# Substitutions in a nanobody against a lasso peptide biosynthesis B2 protein

Target, the B2 protein from Solirubrobacterales (possibly one domain of it): MRRRPEIADARAAWWTWRAVRDVRAQLRAGAVRDVRVPAPPAVPERAGRAVRLILRRESPSCFERSLVLQRWLAAQGQPVDLIVGTEGGARGNFTAHAWLDGESQPDGHRYVEMLRLAP

Starting nanobody (VHH): QVQLQESGGGLVEAGGSLRLSCLGSGLEYNLLAMGWFRQAPGKEREFVASIDVSTGTTNYADSVKGRFTISRDNAKNTVYLQMSSLKPEDTAVYYCAGLFSGMFLVWGQGTQVTVSS

A model of the two together, with the target as the first chain:
Amino acid sequence: MRRRPEIADARAAWWTWRAVRDVRAQLRAGAVRDVRVPAPPAVPERAGRAVRLILRRESPSCFERSLVLQRWLAAQGQPVDLIVGTEGGARGNFTAHAWLDGESQPDGHRYVEMLRLAP
Amino acid sequence: QVQLQESGGGLVEAGGSLRLSCLGSGLEYNLLAMGWFRQAPGKEREFVASIDVSTGTTNYADSVKGRFTISRDNAKNTVYLQMSSLKPEDTAVYYCAGLFSGMFLVWGQGTQVTVSS
Repeated sequence: MRRRPEIADARAAWWTWRAVRDVRAQLRAGAVRDVRVPAPPAVPERAGRAVRLILRRESPSCFERSLVLQRWLAAQGQPVDLIVGTEGGARGNFTAHAWLDGESQPDGHRYVEMLRLAP
Repeated sequence: QVQLQESGGGLVEAGGSLRLSCLGSGLEYNLLAMGWFRQAPGKEREFVASIDVSTGTTNYADSVKGRFTISRDNAKNTVYLQMSSLKPEDTAVYYCAGLFSGMFLVWGQGTQVTVSS
């Protein structure tokens, strides 16, 4: 049965908003690898535009964003690993970053993978 | 409060072996990985090896693959770097690091490794 695009986008947006908050709360409570991202609704892949919009608006940490997006993509049949790594940068400027396998890195950063989390 | 202390550095002839240790204290549930970095004089600090604290999966810089082995003893909160077939270009201060889910690294103070030709 075909559903109206606005409804699917709204459901995906609502889910994303809740998922960011749920993940954030679990991380504050000390969860790490046992973070459970709530299951997304059964909506078409196109609703991913709403997921990405809410992620930009909610300004999650890179780890929070990657966890939520990983769960969404897995539900769309596109499982990808979450990668955590660091810049191989100058003295005292080391930062950690989280991203999904295959994402382009902005600013030409050369991150070195330290670990990989399957969906 | 997380603290990391490296030991085992020293002077070794090329072709020799050395084992570094990193003792961790105050490690929290949110620790994702531990690893080794190194910094030679006048160079940027570079990644050497890491180990996932949950699965034990390791990752290595290309320059050390086949020569260095990272391992962990969870019971002692200790990470090791076994270095073999050492070369003068391995001369550096070696740093232990802990990677946390808050996307930050905690560093040890470093231990000097010097490989003479």

The site includes target strands carrying V84, T86, A96, M114 and L115, helical C62 and F63, and loops bearing V32, R33, D34 and F94. The nanobody starts with CDR1 near target V32, CDR2 against target R33 and M114, and CDR3 and several framework residues along the strands. Numbering is sequential along each chain, not Kabat or IMGT.

Every structure and binding outcome here is a computational prediction, not a measurement. Each mutant is built on and compared with the template, meaning the best design so far. Substitutions are always in the nanobody, and target residues are labelled as such.

## N30M, S54K, L105T

Computed binding goes up with these three substitutions. In CDR3, L105 lay against target T86 and M114. The smaller, polar T105 gives up M114 but hydrogen-bonds to target T86 and makes a backbone hydrogen bond with target F94.

In CDR1, M30 packs on target V32, which asparagine only grazed, while K54 in CDR2 rests on target R33 as serine did. The new hydrogen bonds are a plausible cause, though no substitution is isolated. This mutant becomes the template.

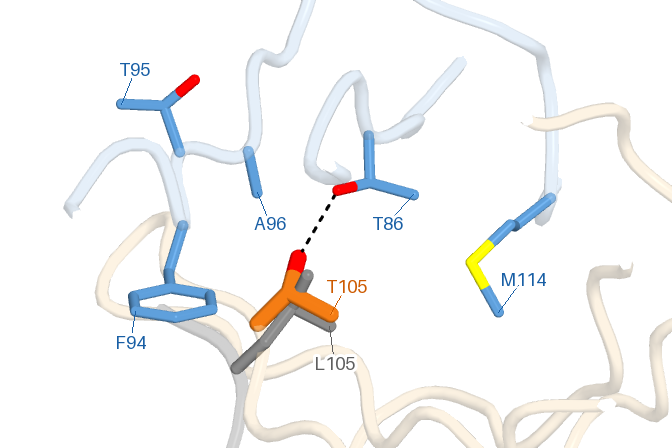
L105T beside target T86, F94 and M114, with the old side chain gray, the new one orange and target residues blue. The close-ups each come from a single predicted structure, whose polar contacts are dashed; some don't hold up in repeat predictions, and the text doesn't count them.

## L32F, F104W

Enlarging both side chains sends computed binding sharply down. F32 in CDR1 keeps leucine's contacts with target V32, R33 and L115 and also reaches target F63. In CDR3, F104 only brushed target F94 and A96, and W104 has no steady contact.

Its neighbours M103 and T105 lose their backbone hydrogen bonds to target A96 and F94. A disturbed CDR3 may outweigh the extra packing.

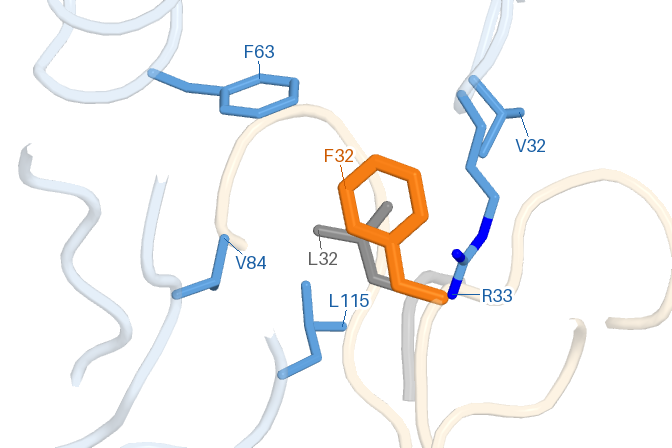
L32F with target V32, R33, F63 and L115.

## M30Y, L32R, S101K

Here computed binding goes down a long way. R32 forms a salt bridge with target D34 but loses leucine's packing on target V32 and its backbone hydrogen bond to target R33. Y30 shifts from target V32 to G30 and A31, and K101 in CDR3 leaves target F63 for G30.

Nanobody D52 also loses its salt bridge with target R33. Long, charged side chains seem a poor match for the hydrophobic patch around target V32 and F63.

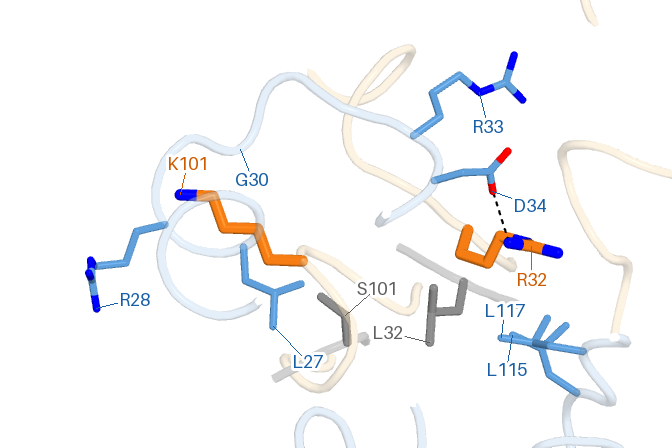
L32R and S101K near target G30, R33, D34 and L115.

## D52E, V53I

These conservative CDR2 changes bring a large drop in computed binding. E52 retains aspartate's salt bridge with target R33 and its packing on target L115, while I53 loses valine's faint contact with R33.

Elsewhere, nanobody L32 comes off target L115, and S50 no longer packs on target M114. The added bulk may shift the loop enough to loosen its surroundings.

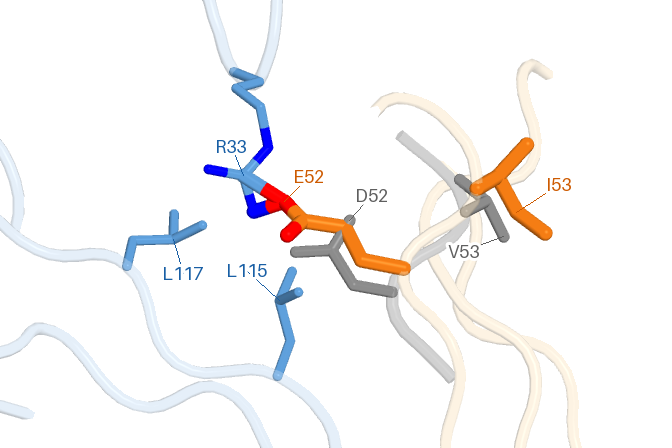
D52E and V53I beside target R33, L115 and L117.

## K54D, T105L

Computed binding goes down with this pair. D54 touches target R33 as lysine did, without forming the salt bridge its charge might suggest. L105 packs on target T86, T95 and M114 but gives up threonine's hydrogen bonds to T86 and F94. That trade is a likely cost, although the charge reversal at 54 could contribute.

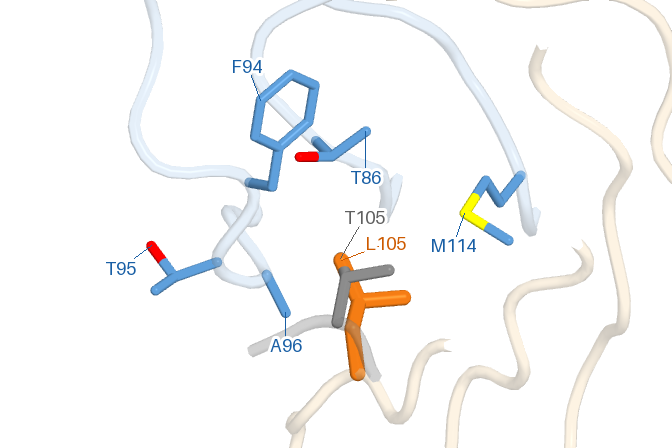
T105L among target T86, F94, T95 and M114.

## D52E, F104L

This combination takes computed binding far below the template's. E52 again keeps the contacts with target R33 and L115, and L104 loses phenylalanine's light touch on target F94 and A96.

As in the mutant with W104, the flanking M103 and T105 lose their backbone hydrogen bonds to the target. D52E has now featured in two large losses, so keeping the salt bridge is evidently no guarantee.

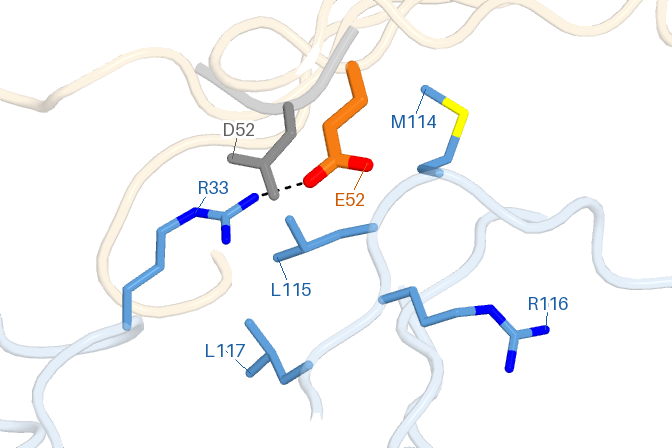
D52E with target R33, M114 and L115.

## K54M, L99N

Computed binding falls steeply, and the mutant has no reliable pose from which to read contacts. In the template, K54 lies on target R33, and L99 in CDR3 sits against target V84 and M114. An amide facing those nonpolar side chains would shed water without finding good hydrogen-bond partners, which makes L99N the likelier culprit.

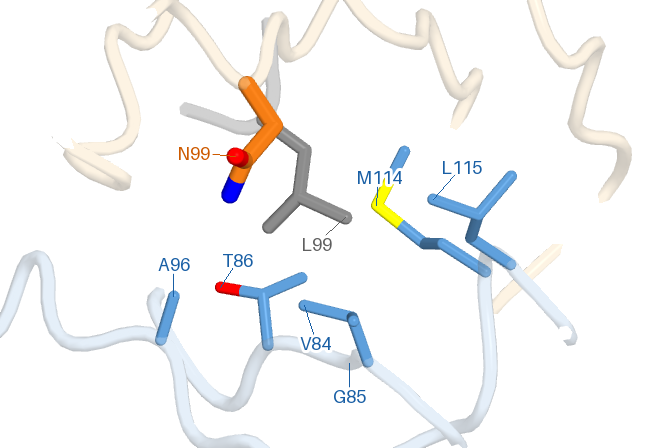
L99N near target V84 and M114, with the mutant laid onto the template's pose.

## K54E, L99S

The result is a large fall in computed binding, again without a dependable pose. Serine is too small and polar to cover target V84 and M114 as L99 does. Glutamate reverses the charge beside target R33 and D34. Both polar replacements at 99 point to a need for hydrophobic bulk, but each came with the loss of K54.

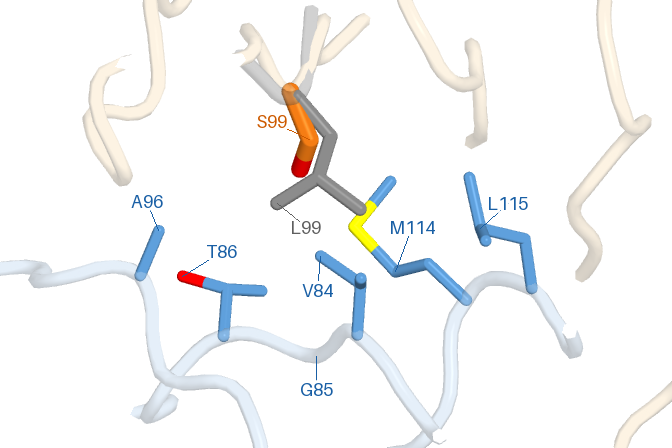
L99S near target V84, A96 and M114.

## L32I, S50T, T105A

Computed binding goes down markedly. I32 preserves leucine's contacts with target V32, R33 and L115. In CDR2, S50 packed on target M114 and hydrogen-bonded to its backbone, whereas T50 only skims target E113 and M114, perhaps because its methyl group is in the way.

A105 touches target F94 but lacks threonine's hydrogen bonds. The polar contacts lost at 50 and 105 offer the simplest explanation.

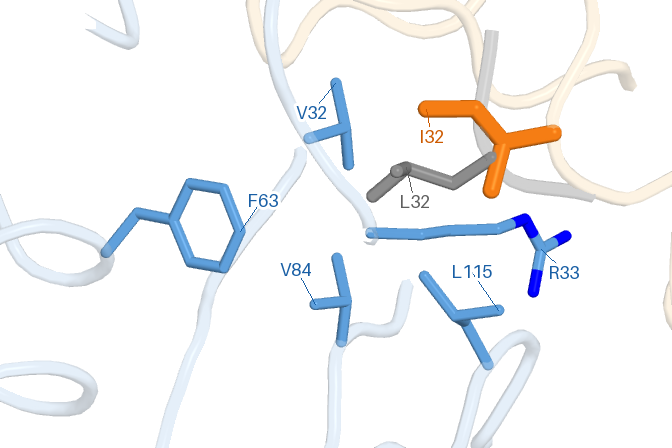
L32I with target V32, R33 and L115.

## S101N, F104L

With these CDR3 substitutions, computed binding goes down. N101 trades serine's contact with target F63 for packing on target V32 and a hydrogen bond to the backbone of target G30. L104 only grazes target F94.

Leaving F63 may cost more than the new bond returns. The CDR3 backbone hydrogen bonds survive this time, so F104L does not always break them.

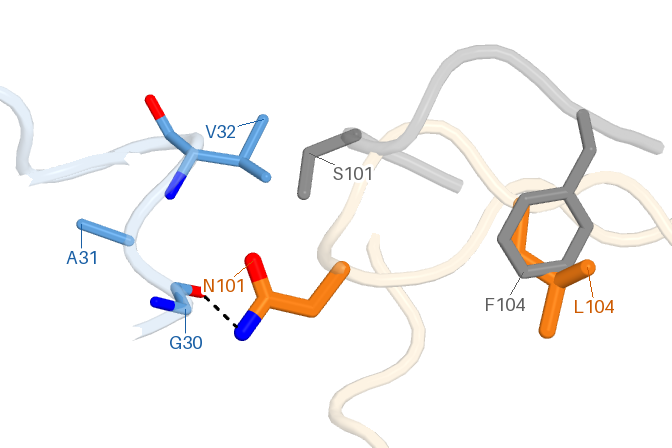
S101N and F104L, with target G30, A31 and V32 shown and the template laid onto the new pose.

## M34V, F104M, T105F

Down goes computed binding with this set. V34 in CDR1 and M104 in CDR3 lose the marginal target contacts of the residues they replace. F105 spreads over target T86, T95, A96 and M114 but makes neither of threonine's hydrogen bonds. As with leucine, broader hydrophobic contact here does not appear to make up for them.

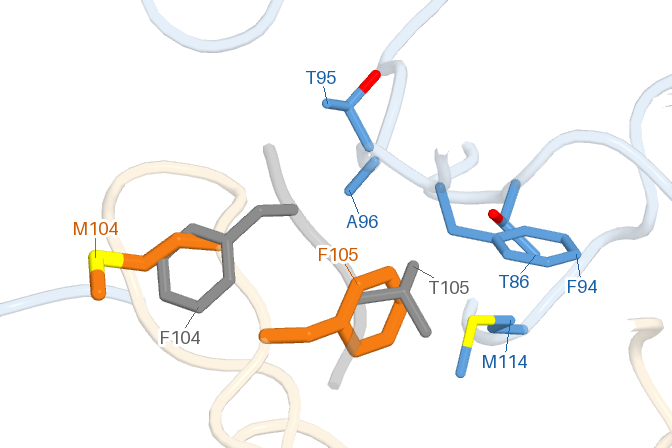
T105F and F104M near target T86, F94, T95, A96 and M114.

## S50D, S101D

Introducing two aspartates drives computed binding far down and leaves no trustworthy pose. S50 had hydrogen-bonded to the backbone of target M114, and S101 had rested on target F63. A carboxylate at 50 would sit near target E113 and normally cannot donate a hydrogen bond, while one at 101 would face an aromatic ring. Either could be responsible.

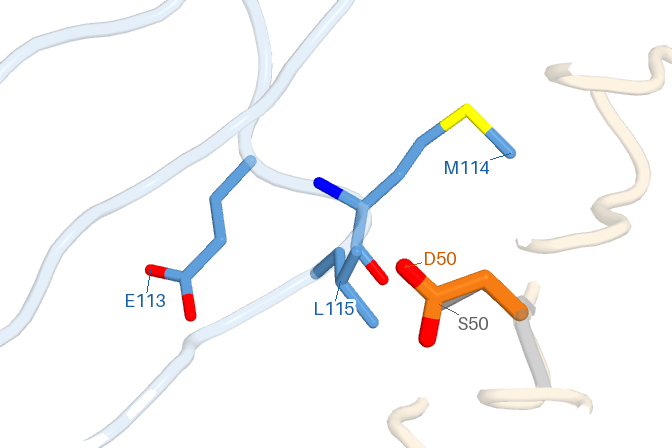
S50D beside target E113, M114 and L115, with the mutant laid onto the template's pose.

## Y29S, G102D

Computed binding goes up, and this mutant becomes the template. In CDR1, Y29 packed on target G30, while S29 only brushes target V32. Position 102 in CDR3 has no steady target contact as either glycine or aspartate. These contacts do not explain the gain, which could come from a change in loop conformation.

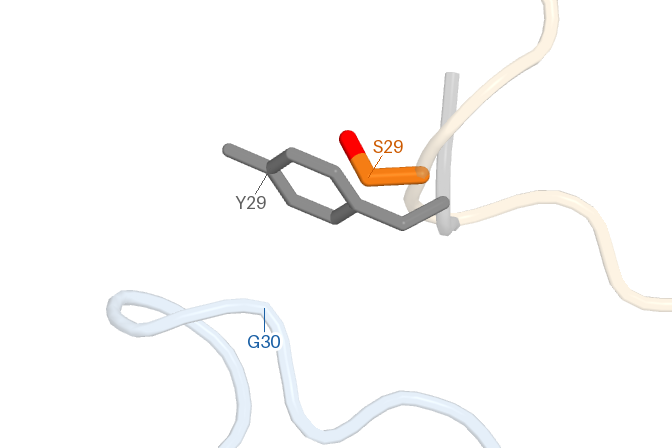
Y29S next to target G30.

## M30L, K54R, T105L

This mutant shows a steep decline in computed binding. L30 loses methionine's contact with target V32. In the current template K54 forms a salt bridge with target D34, and R54 keeps it but brings its positive charge close to target R33.

L105 again trades threonine's hydrogen bonds for packing, and M103 loses its backbone bond to target A96. Charge repulsion and a loosened CDR3 probably both contribute.

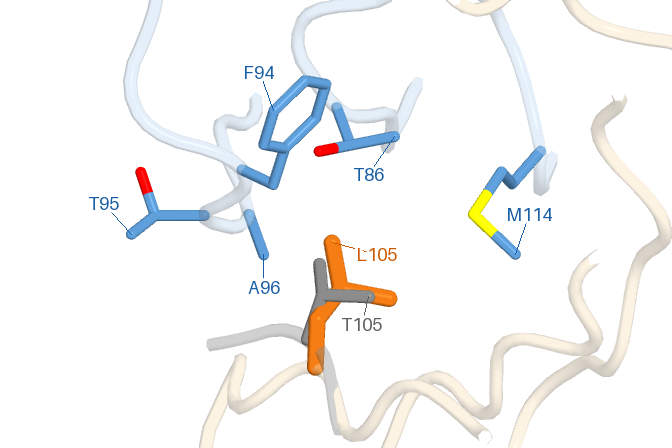
T105L with target T86, F94, A96 and M114.

## S101E, M103S

Computed binding goes down heavily with this CDR3 pair. M103 nestled among target C62, F63, V84, A96, H97 and A98. Serine keeps only the backbone hydrogen bond to A96, leaving that pocket unfilled.

E101 gains a hydrogen bond to the backbone of target V32 but loses target F63. Removing methionine's extensive packing is probably the larger cost.

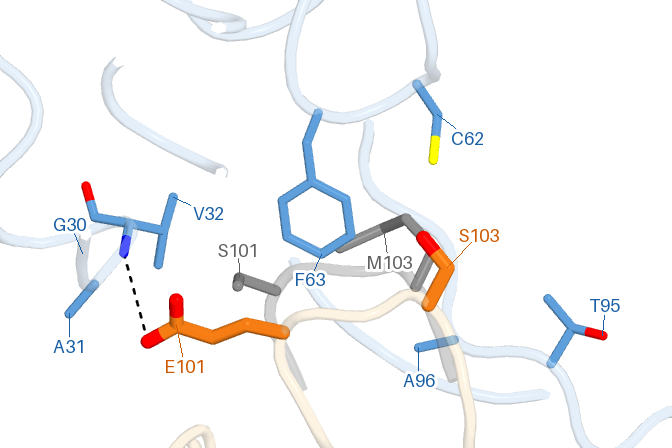
M103S and S101E near target V32, C62, F63 and A96.

## D52Y, S101G

A large loss of computed binding follows these substitutions. Y52 lies against target L115 and L117 but cannot replace aspartate's salt bridge with target R33. G101, with no side chain, hardly reaches target V32 and F63, both of which serine contacts in this template.

Framework residues F37 and R45 also lose contact with target G88, suggesting that the disturbance spreads across the interface.

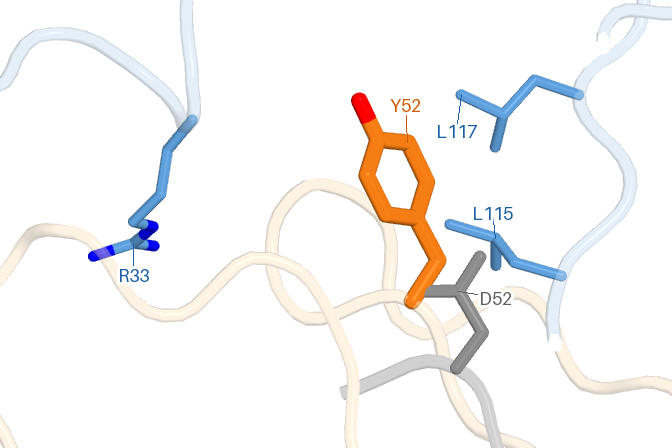
D52Y beside target R33, L115 and L117.

## M30N, S101A

For this pair computed binding goes up, making it the new template. A101 keeps serine's packing on target V32 and F63, and dropping the hydroxyl plausibly suits those nonpolar partners.

N30 restores the starting residue and only grazes target V32, so methionine's contact there appears dispensable. Neither substitution is tested alone.

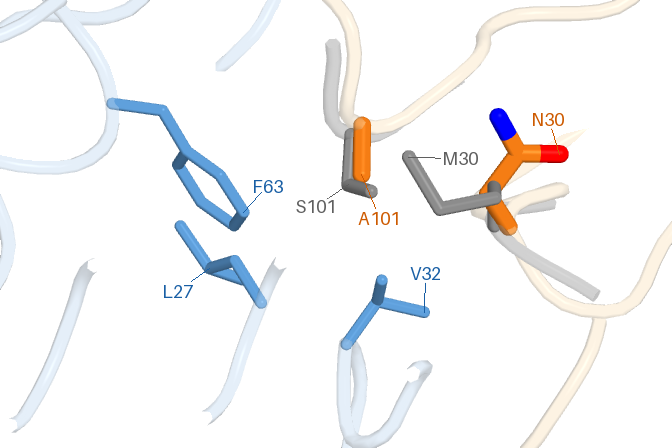
S101A and M30N near target L27, V32 and F63.

## L32I, S50F

Computed binding goes down sharply, and no convincing pose emerges. In the template, L32 touches target V32, R33, F63 and L115, and S50 hydrogen-bonds to the backbone of target M114. Isoleucine at 32 kept its contacts in an earlier mutant, so suspicion falls on F50, which removes the hydroxyl and puts a ring in a serine-sized space.

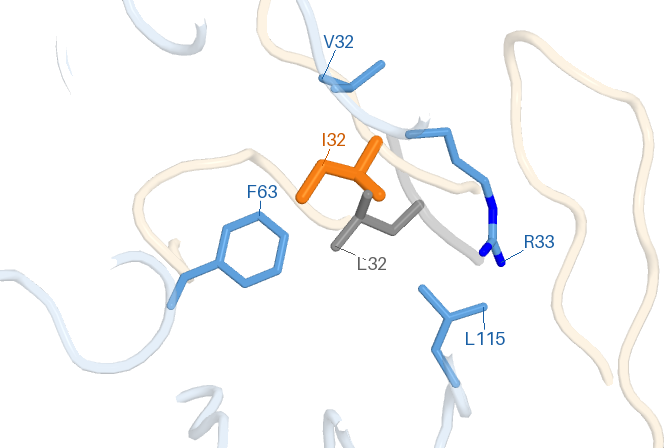
L32I with target V32, R33, F63 and L115.

## What the predictions favor for this target

The best design overall is the last template, which differs from the start by Y29S, S54K, S101A, G102D and L105T. Its computed binding is far above the starting nanobody's, and its interface is predicted with confidence.

Final sequence: QVQLQESGGGLVEAGGSLRLSCLGSGLESNLLAMGWFRQAPGKEREFVASIDVKTGTTNYADSVKGRFTISRDNAKNTVYLQMSSLKPEDTAVYYCAGLFADMFTVWGQGTQVTVSS

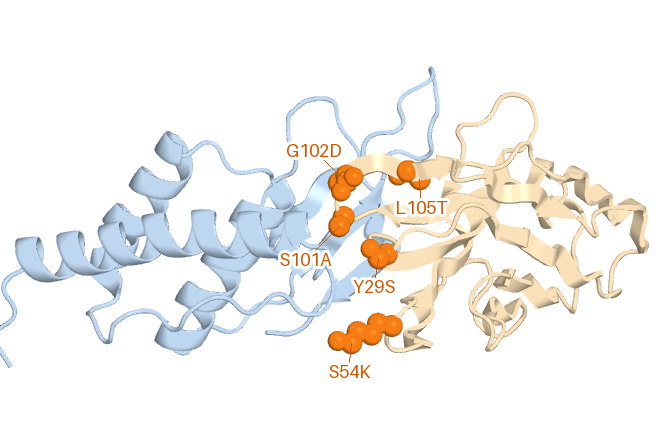
The final complex, with the target pale blue, the nanobody pale orange and side chains that differ from the start as orange spheres.

The predictions favor a hydrophobic centre: nanobody M103 in the pocket by target C62, F63 and V84, L99 on target V84 and M114, and L32 on target V32, F63 and L115. Position 101 does best small and nonpolar. Framework F37, F47 and W107 extend the packing over target T86, M114, V112 and F94.

Around that centre, they favor closely fitted polar residues: S50 at the backbone of target M114, D52 paired with target R33, K54 paired with target D34, and T105 bonded to target T86 and F94. Framework E44 adds a salt bridge with target R110.

They disfavor larger residues at 50 and 52, polar ones at 99 and 103, charges at 32 and 101, and hydrophobic replacements for T105. Every mutant replacing F104 also fares worse, despite its slight contact. Since all substitutions came in groups, these preferences are inferences, but extra packing repeatedly fails to lift computed binding when existing hydrogen bonds or salt bridges are lost.